# A nanobody against Actinomyces immunity protein 51

The starting design was a 121-residue nanobody, modelled with its CDR2 lying across the strands of its target, immunity protein 51 from Actinomyces.

Target sequence: MTIPTTPDFIRLLDSEDTGSTSCFFDADVPATADVVASLGHEPNGYFWEGVVRRLVEKGELDEPDTDPEGGMFCVYGPRPAMERLAHVLTPYLTDPRALTALVVEADAEGFDFDD

Starting nanobody: QVQLVESGGGLVQAGGSLRLSCAASGFTVSDNSMHWYRQAPGKEREWVAAIMRKYGITHYADSVKGRFTISRDNAKNTVYLQMNSLKPEDTAVYYCNVALGARGEPGGGYWGQGTQVTVSS

In silico complex, binder last:
Amino acid sequence: MTIPTTPDFIRLLDSEDTGSTSCFFDADVPATADVVASLGHEPNGYFWEGVVRRLVEKGELDEPDTDPEGGMFCVYGPRPAMERLAHVLTPYLTDPRALTALVVEADAEGFDFDD
Amino acid sequence: QVQLVESGGGLVQAGGSLRLSCAASGFTVSDNSMHWYRQAPGKEREWVAAIMRKYGITHYADSVKGRFTISRDNAKNTVYLQMNSLKPEDTAVYYCNVALGARGEPGGGYWGQGTQVTVSS
């Protein structure tokens, strides 16, 4: 049981009303926003939904309940699934090289980020 | 142009209530998650509450749970913070916030000018 290191800008918050966990962050992520723009994409919530969709397509995530916005990305689900999702996303949020590799490969294969 | 205007602050005795409003223009409140933050003198700005876009799920900082309620009125393009059982430690300037993809801003976006809440013992 590994405890993932989640960056401080990712919020993982439980809803007592629904029993679900919200995982969300501002889409303009400082470590990677310039790279997103330089690759011809917009660093918005729809781009990060695209990253999630790509990771689902590659088998690295189960399909989650997403809630993209222009300035924010949110996902809902059980807390363990949201912790897993935050862990899998963290390298792409924080490492410009990892994000570049993912995006360049996806674009070359014709993947539509819909951002 | 994007604008957030907070109102409803004031001076209140401990145990009292206030309702803050955040009137938004230049974007649609219901298309965005909306947040309240606060900043007390000499302290860092702290997150207080959020209402999420898709399902309207609400979240609160531990220090305000059970006392504060965030809500929105989509017809008025306005977000509210109902503050009950106020304590002196709630004294702060309260800010409304939306991200909207604005780069380089703390909290990822646009902020109002704030409204002062002062709770006397």
């Amino acid at each position: 049981m590994t405890i993932p290191t989640t960056p401080d800008f990712i919020r993982l918050l439980d809803s007592e009303d629904t029993g679900s966990t919200s995982c969300f962050f501002d889409a303009d992520v400082p470590a990677t926003a310039d790279v997103v723009a330089s690759l011809g994409h917009e660093p918005n919530g729809y781009f990060w939904e695209g990253v999630v969709r790509r990771l689902v397509e590659k088998g690295e995530l189960d399909e989650p309940d997403t809630d993209p916005e222009g300035g924010m990305f949110c996902v809902y689900g059980p807390r363990p699934a949201m912790e897993r999702l935050a862990h899998v996303l963290t390298p792409y949020l924080t490492d410009p090289r990892a994000l570049t590799a993912l995006v360049v490969e996806a674009d070359a294969e014709g993947f539509d980020f819909d951002d | 142009q994007v604008q957030l205007v907070e109102s409803g602050g004031g001076l209140v005795q401990a145990g009292g209530s206030l309702r803050l409003s955040c009137a938004a223009s230049g974007f649609t409140v219901s298309d965005n998650s909306m947040h309240w933050y606060r900043q007390a003198p000499g302290k860092e700005r702290e997150w207080v509450a959020a209402i999420m876009r898709k399902y309207g799920i609400t979240h609160y900082a531990d220090s305000v749970k059970g006392r504060f309620t965030i809500s929105r009125d989509n017809a008025k393009n306005t977000v509210y913070l109902q503050m009950n059982s106020l304590k002196p430690e709630d004294t702060a300037v309260y800010y409304c916030n939306v991200a909207l993809g604005a780069r380089g801003e703390p909290g990822g976006g646009y902020w109002g000018q704030g409204t002062q809440v002062t709770v006397s013992s």

Numbering runs sequentially along each chain rather than by an antibody scheme. All structures and outcomes here were computed, not measured.

The nanobody's Trp47, Met52, Tyr55, Ile57 and His59 covered a strand surface that included target Leu13, Phe24 and Tyr76. Its Arg53 and Lys54 formed salt bridges with target Asp67 and Asp65, while its Ser33, His35 and Ala99 met target Glu69, Met72 and Gly71, respectively. Each mutant was built on, and compared with, the working design, meaning the best so far.

## CDR2 and CDR3 against the strands and loops

The first mutant combined Met52 to Val with Arg103 to Tyr. Met52 had packed against target Phe24, Cys74 and Tyr76, whereas Arg103 had no stable partner. It showed greatly reduced predicted binding and was dropped. It could not be placed reliably on the target, so its contacts are unknown. A short, branched valine may not fill methionine's space, though the tyrosine could also have been responsible.

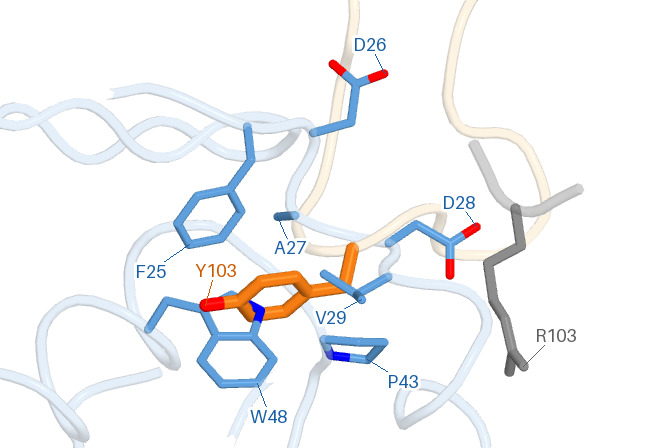
Arg103 to Tyr, overlaid on the earlier design's pose, with the old side chain in gray, the new one in orange and target residues including Asp26, Pro43 and Trp48 in blue. In every panel, a dashed line is a polar contact in that particular model; the text follows the consensus of the predictions, so the two can differ.

Next came Ile57 to Asp and Thr58 to Ala. Ile57 had rested on target Tyr76, and Thr58 made no lasting contact. The model indicated that binding should strengthen, and this became the working design. Asp57 hydrogen-bonded to target Ser15 and Thr18, while Ala58 stayed out of contact. The nanobody's Trp47, His59 and Gly107 also gained contacts with target Phe24, Asp14 and Pro43, respectively. A carboxylate suits two neighbouring hydroxyl residues, which may explain the gain, although it was not tested alone.

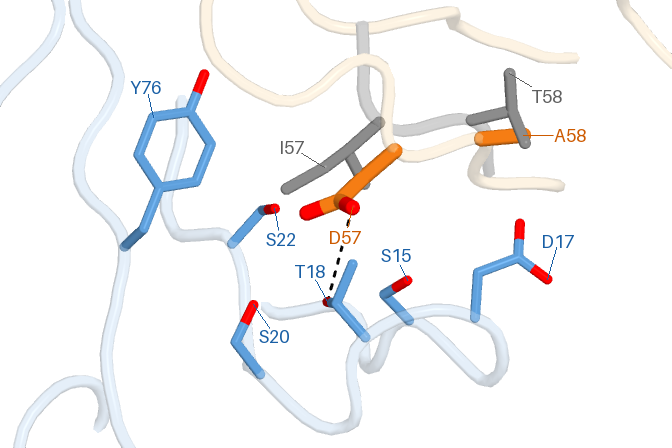
Ile57 to Asp and Thr58 to Ala, with target Ser15, Thr18 and Tyr76.

In CDR3, Ala99 to Asp was paired with Gly104 to Phe. Ala99 had lain against target Gly71, sharing a backbone hydrogen bond, and Gly104 had a similar bond to target Asp115. The mutant was expected to bind far less tightly and was discarded. Phe104 kept its bond and added packing, but Asp99 lost its own and sat near target Asp26. Repulsion between those carboxylates is a plausible cause.

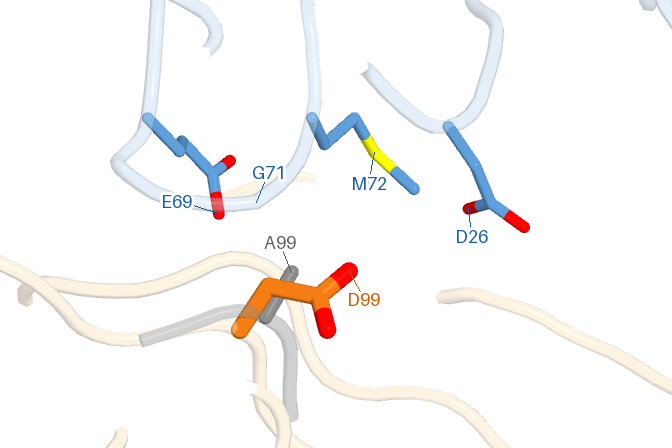
Ala99 to Asp, with target Asp26, Glu69, Gly71 and Met72.

His59 to Phe came with Arg103 to Ile. His59 had covered target Leu13, Asp14, Ser15, Ser22 and Phe24, hydrogen-bonding to Ser22. Arg103 by now lay on target Tyr46 and held Asp114 through a salt bridge and a hydrogen bond to its backbone. The pair was predicted to lower affinity sharply and was rejected. Phe59 kept the packing without the hydrogen bond, Ile103 found no partner, and neighbouring CDR3 backbone bonds to target Asn44 and Asp115 disappeared. Both sites probably missed their polar groups.

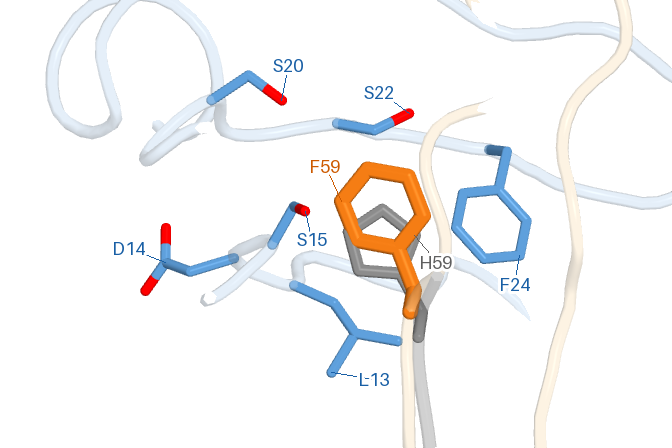
His59 to Phe, with target Leu13, Ser15, Ser22 and Phe24.

Tyr55 to Asn and Asp57 to Leu followed. Tyr55 had hydrogen-bonded to target Asp65 and leaned on Tyr76, while Asp57 had bonded to target Ser15 and Thr18. This mutant showed much weaker computed binding and was not kept. Asn55 only grazed target Tyr76, Leu57 simply rested on target Thr18, and the nanobody's Met52 lost Tyr76. The likely cost was thinner packing on that ring together with the lost hydrogen bonds.

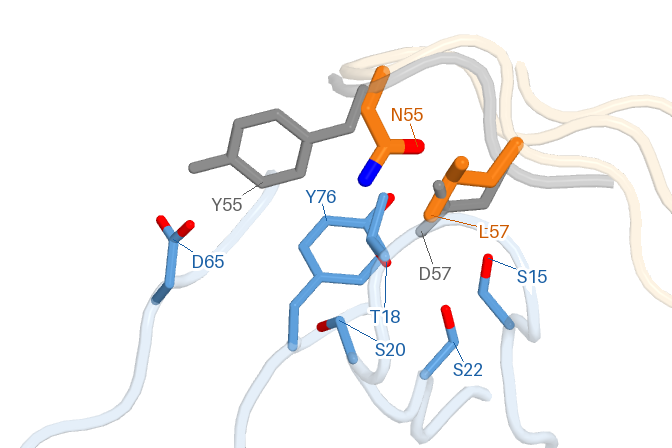
Asp57 to Leu and Tyr55 to Asn, with target Ser15, Thr18, Asp65 and Tyr76.

## Around the target's Asp67 to Met72 stretch

In CDR1, Ser33 to His was combined with His35 to Lys. Ser33 had hydrogen-bonded to target Glu69, and His35 had packed against target Phe24 and Met72. The calculation suggested that the interaction should strengthen, and both mutations entered the working design. His33 kept the backbone bond to target Glu69, added a bond to the backbone of Asp67 and extended to Met72 and Cys74. Lys35 still touched target Met72 and formed a salt bridge with Asp26. Fuller packing and a matched charge probably both helped.

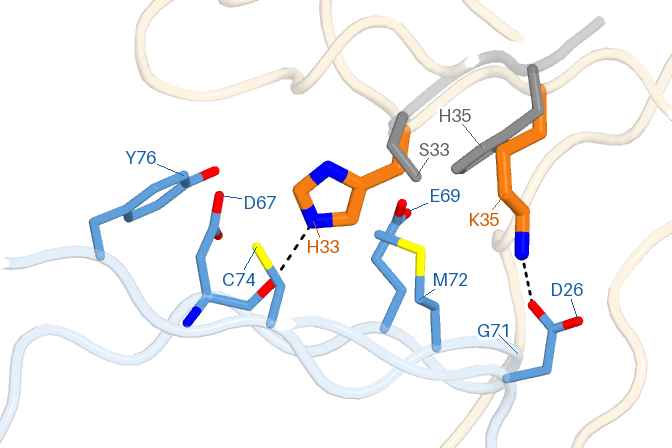
Ser33 to His and His35 to Lys, with target Asp26, Asp67, Glu69, Met72 and Cys74.

Tyr55 to Thr was then tried with Ala99 to Pro. Tyr55 still touched target Asp65 and Tyr76, and Ala99 lay against target Glu69 and Gly71. The nanobody was expected to bind more tightly, so this became the working design. Thr55 gave up the Asp65 hydrogen bond but stayed on Tyr76. Pro99 added packing against target Met72 and had backbone bonds to both Gly70 and Gly71. Its ring may have steadied CDR3 against that loop, though threonine's share cannot be separated.

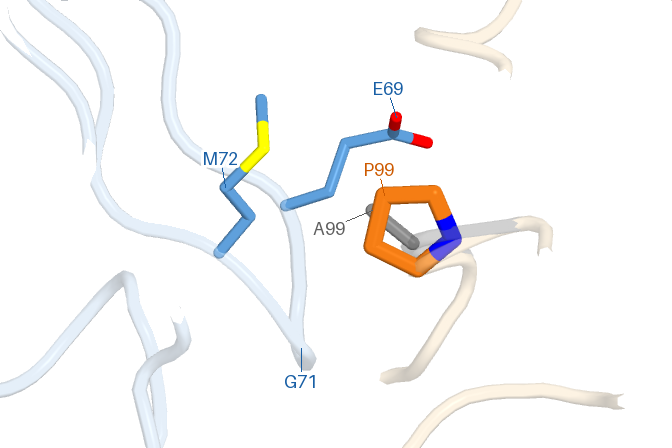
Ala99 to Pro, with target Glu69, Gly71 and Met72.

Pro99 to Tyr and Gly108 to Arg changed that proline and a glycine that had only brushed target Gly70 and Gly71. The combination was predicted to be strongly affinity-lowering and was set aside. Tyr99 touched target Asp26 and Gly71 but lost both backbone bonds and the packing on Glu69 and Met72. Arg108 made no lasting contact. The aromatic ring was perhaps too large to let the two backbones meet.

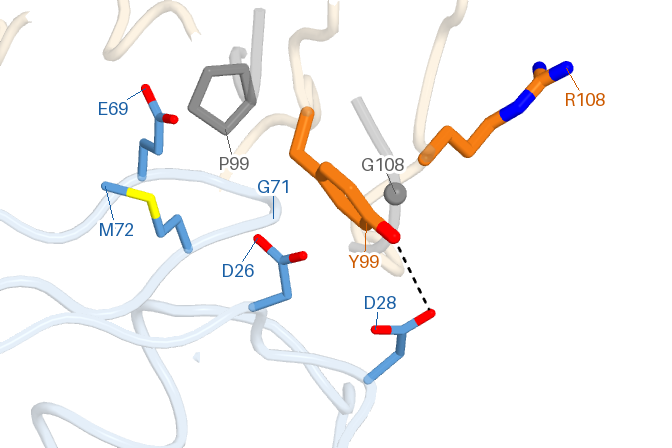
Pro99 to Tyr and Gly108 to Arg, with target Asp26, Glu69, Gly71 and Met72.

## The polar contacts of CDR2 and CDR3

Arg53 to Gly accompanied His59 to Tyr. Arg53 had formed salt bridges with target Asp67 and Glu69, and His59 had kept its strand contacts and its bond to target Ser22. Predicted binding was essentially unchanged, and the working design stood. Gly53 lost both bridges, while Tyr59 preserved the packing and bonded to the backbone of target Ser20. The nanobody's Met52 gained target Met72 and Cys74. Either the bridges were worth little or the gains offset them.

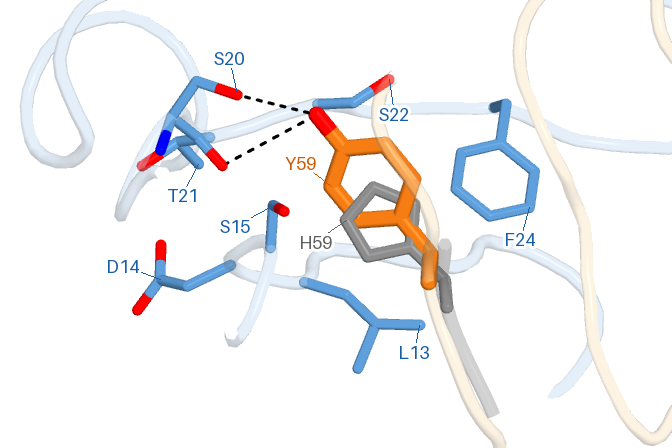
His59 to Tyr, with target Leu13, Ser20, Ser22 and Phe24.

Arg103 to Lys and Gly104 to Ala altered the residues holding target Tyr46, Asp114 and Asp115. By the model, binding should persist at about the same level, and neither was adopted. Lys103 kept the salt bridge to Asp114 and the packing on Tyr46, and Ala104 kept the backbone bond to Asp115. The swaps were apparently conservative enough for this site.

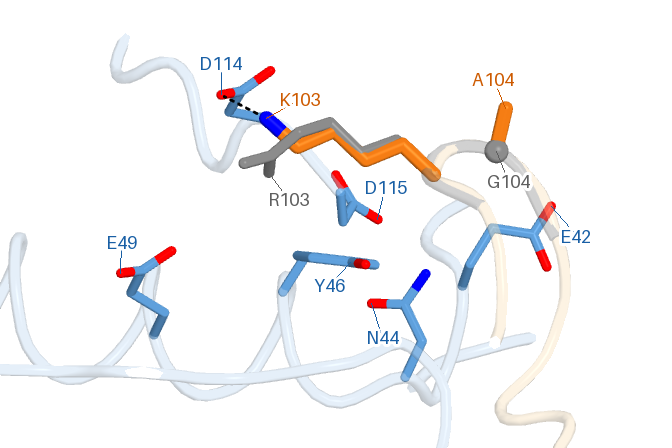
Arg103 to Lys and Gly104 to Ala, with target Tyr46, Asp114 and Asp115.

## The CDR loops and the target's acidic patches

His33 to Ser and Pro99 to Gly shortened two residues that had both packed on target Glu69 and Met72. The mutant was expected to bind much less tightly and was dropped. Ser33 still bonded to target Glu69 and touched Met72 but lost Asp67 and Cys74. Gly99 retained both backbone bonds and none of the packing. Hydrogen bonds alone therefore seemed insufficient here without side chains to fill the space.

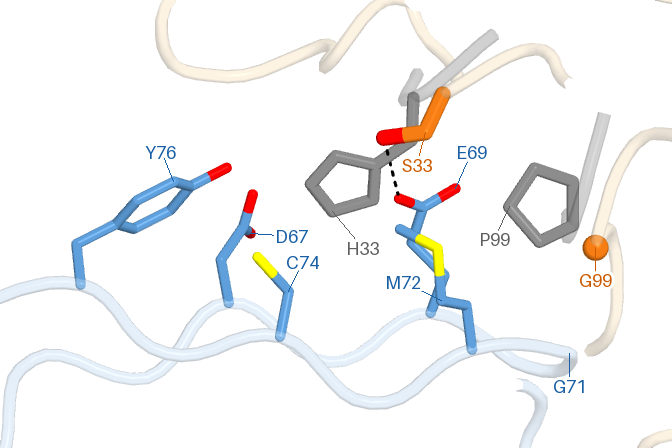
His33 to Ser and Pro99 to Gly, with target Asp67, Glu69, Met72 and Cys74.

Gly101 to Gln and Gly107 to Ser replaced glycines whose backbones had bonded to target Tyr46 and Pro43, respectively. The pair was predicted to lower affinity and was not retained. Gln101 touched target Gly70 but lost the Tyr46 bond, while Ser107 still bonded to Pro43 and added packing on target Ala27 and Asp28. The loop may have needed glycine's freedom at one or both positions.

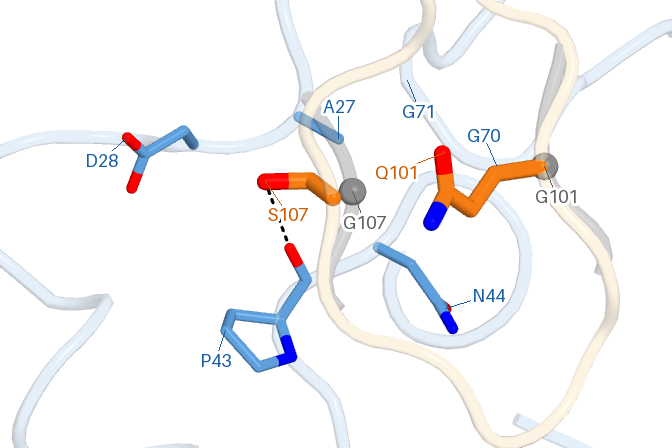
Gly107 to Ser and Gly101 to Gln, with target Ala27, Asp28, Pro43 and Gly70.

Arg103 to His was paired with Gly109 to Ser. Arg103 had held target Tyr46 and Asp114, and Gly109 had skimmed target Gly71. The mutant showed about the same computed binding and was not carried forward. Ser109 had no stable partner. His103 lost the salt bridge but kept the packing and the bond to the backbone of Asp114, suggesting that a full positive charge was dispensable.

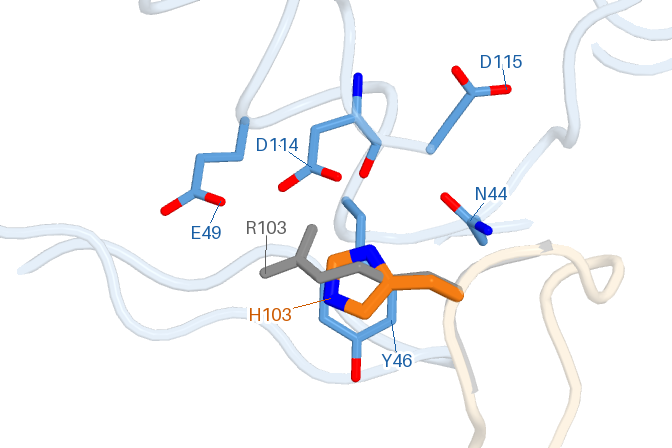
Arg103 to His, with target Tyr46, Asp114 and Asp115.

Thr55 to Asp came with Leu100 to Ile. Thr55 had rested on target Tyr76, and Leu100 had made only glancing contact with target Glu69. The prediction was that binding should weaken, so the working design stayed. Ile100 was just as marginal, but Asp55 lost contact altogether. As with asparagine earlier, a small polar side chain without threonine's methyl group seemed a poor partner for Tyr76.

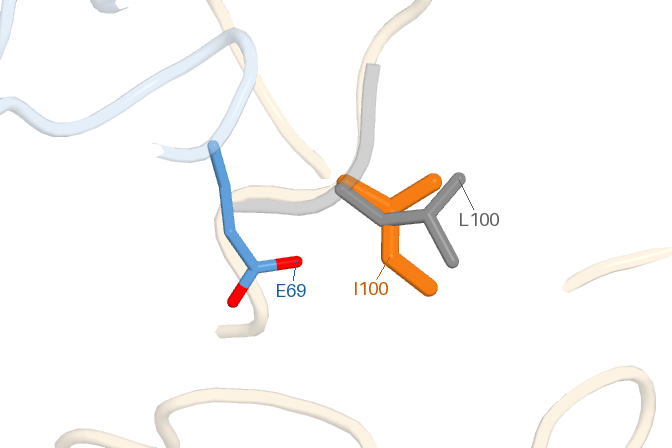
Leu100 to Ile, with target Glu69.

Asn32 to His and Lys35 to Arg returned to CDR1. Asn32 had touched target Glu69, and Lys35 had paired with target Asp26 beside Met72. The mutant was expected to bind about as tightly and was not adopted. His32 gained a hydrogen bond to Glu69. Arg35 kept the salt bridge but came close to target Arg11, and that repulsion may have cancelled any gain.

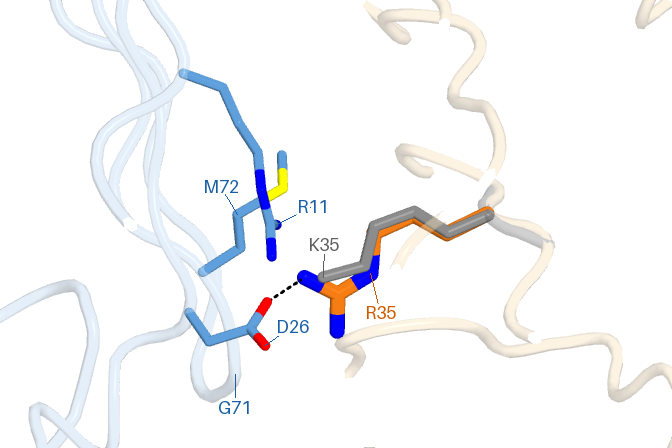
Lys35 to Arg, with target Arg11, Asp26 and Met72.

Glu105 to Tyr was combined with Gly108 to Leu. Glu105 had bonded to target Asn44 through its backbone, and Gly108 had hardly reached target Gly70 and Gly71. The pair was predicted to preserve affinity, and the working design was left as it was. Tyr105 kept the backbone bond and Leu108 found no partner, so neither side chain appeared to contribute much.

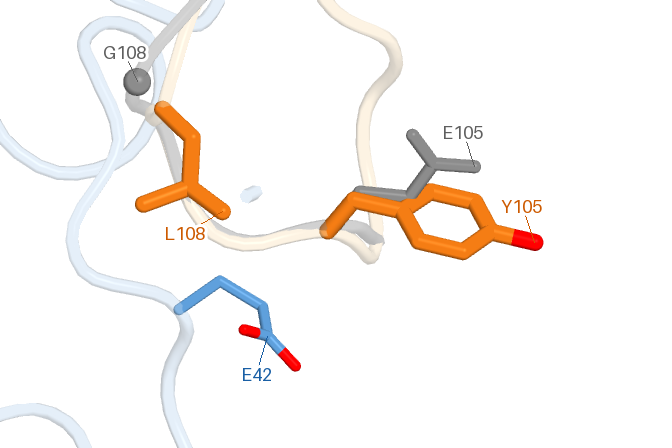
Glu105 to Tyr and Gly108 to Leu, with target Glu42.

## The interface as a whole

The best design carried Ser33 to His, His35 to Lys, Tyr55 to Thr, Ile57 to Asp, Thr58 to Ala and Ala99 to Pro. It had a confidently modelled interface and far better predicted binding than the start.

Final nanobody: QVQLVESGGGLVQAGGSLRLSCAASGFTVSDNHMKWYRQAPGKEREWVAAIMRKTGDAHYADSVKGRFTISRDNAKNTVYLQMNSLKPEDTAVYYCNVPLGARGEPGGGYWGQGTQVTVSS

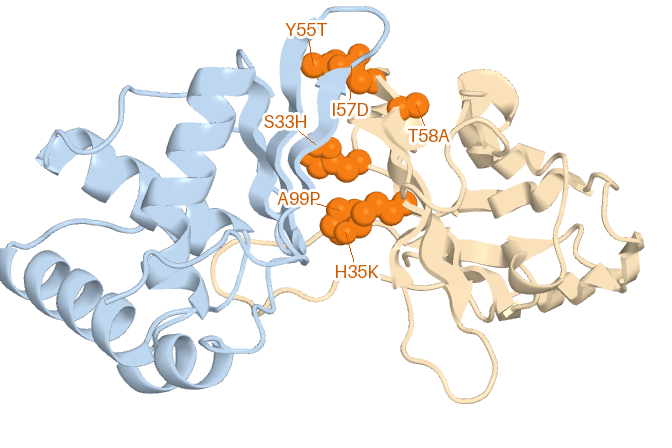
The final complex, with the target in pale blue, the nanobody in pale orange and side chains differing from the start as orange spheres.

Because mutations came in pairs, the preferences at single positions remain inferences. Over the target's strands, the predictions favored keeping the nanobody's Trp47 and Met52 on Phe24, with a residue at 55 that could pack on Tyr76. They favored a ring able to hydrogen-bond at 59, histidine or tyrosine, and aspartate at 57 beside target Ser15, although its hydrogen bonds did not persist in the final model.

Around target Glu69 to Met72, they favored close filling by histidine at nanobody position 33 and compact proline at 99, with lysine or arginine at 35 to meet target Asp26. Further along CDR3, they favored a hydrogen-bond donor such as arginine, lysine or histidine at 103, against target Tyr46 and Asp114, and glycines at 101 and 107.

The choices to avoid, on these predictions, were aspartate, tyrosine or glycine at nanobody position 99, asparagine or aspartate at 55, and purely hydrophobic side chains at 57, 59 and 103.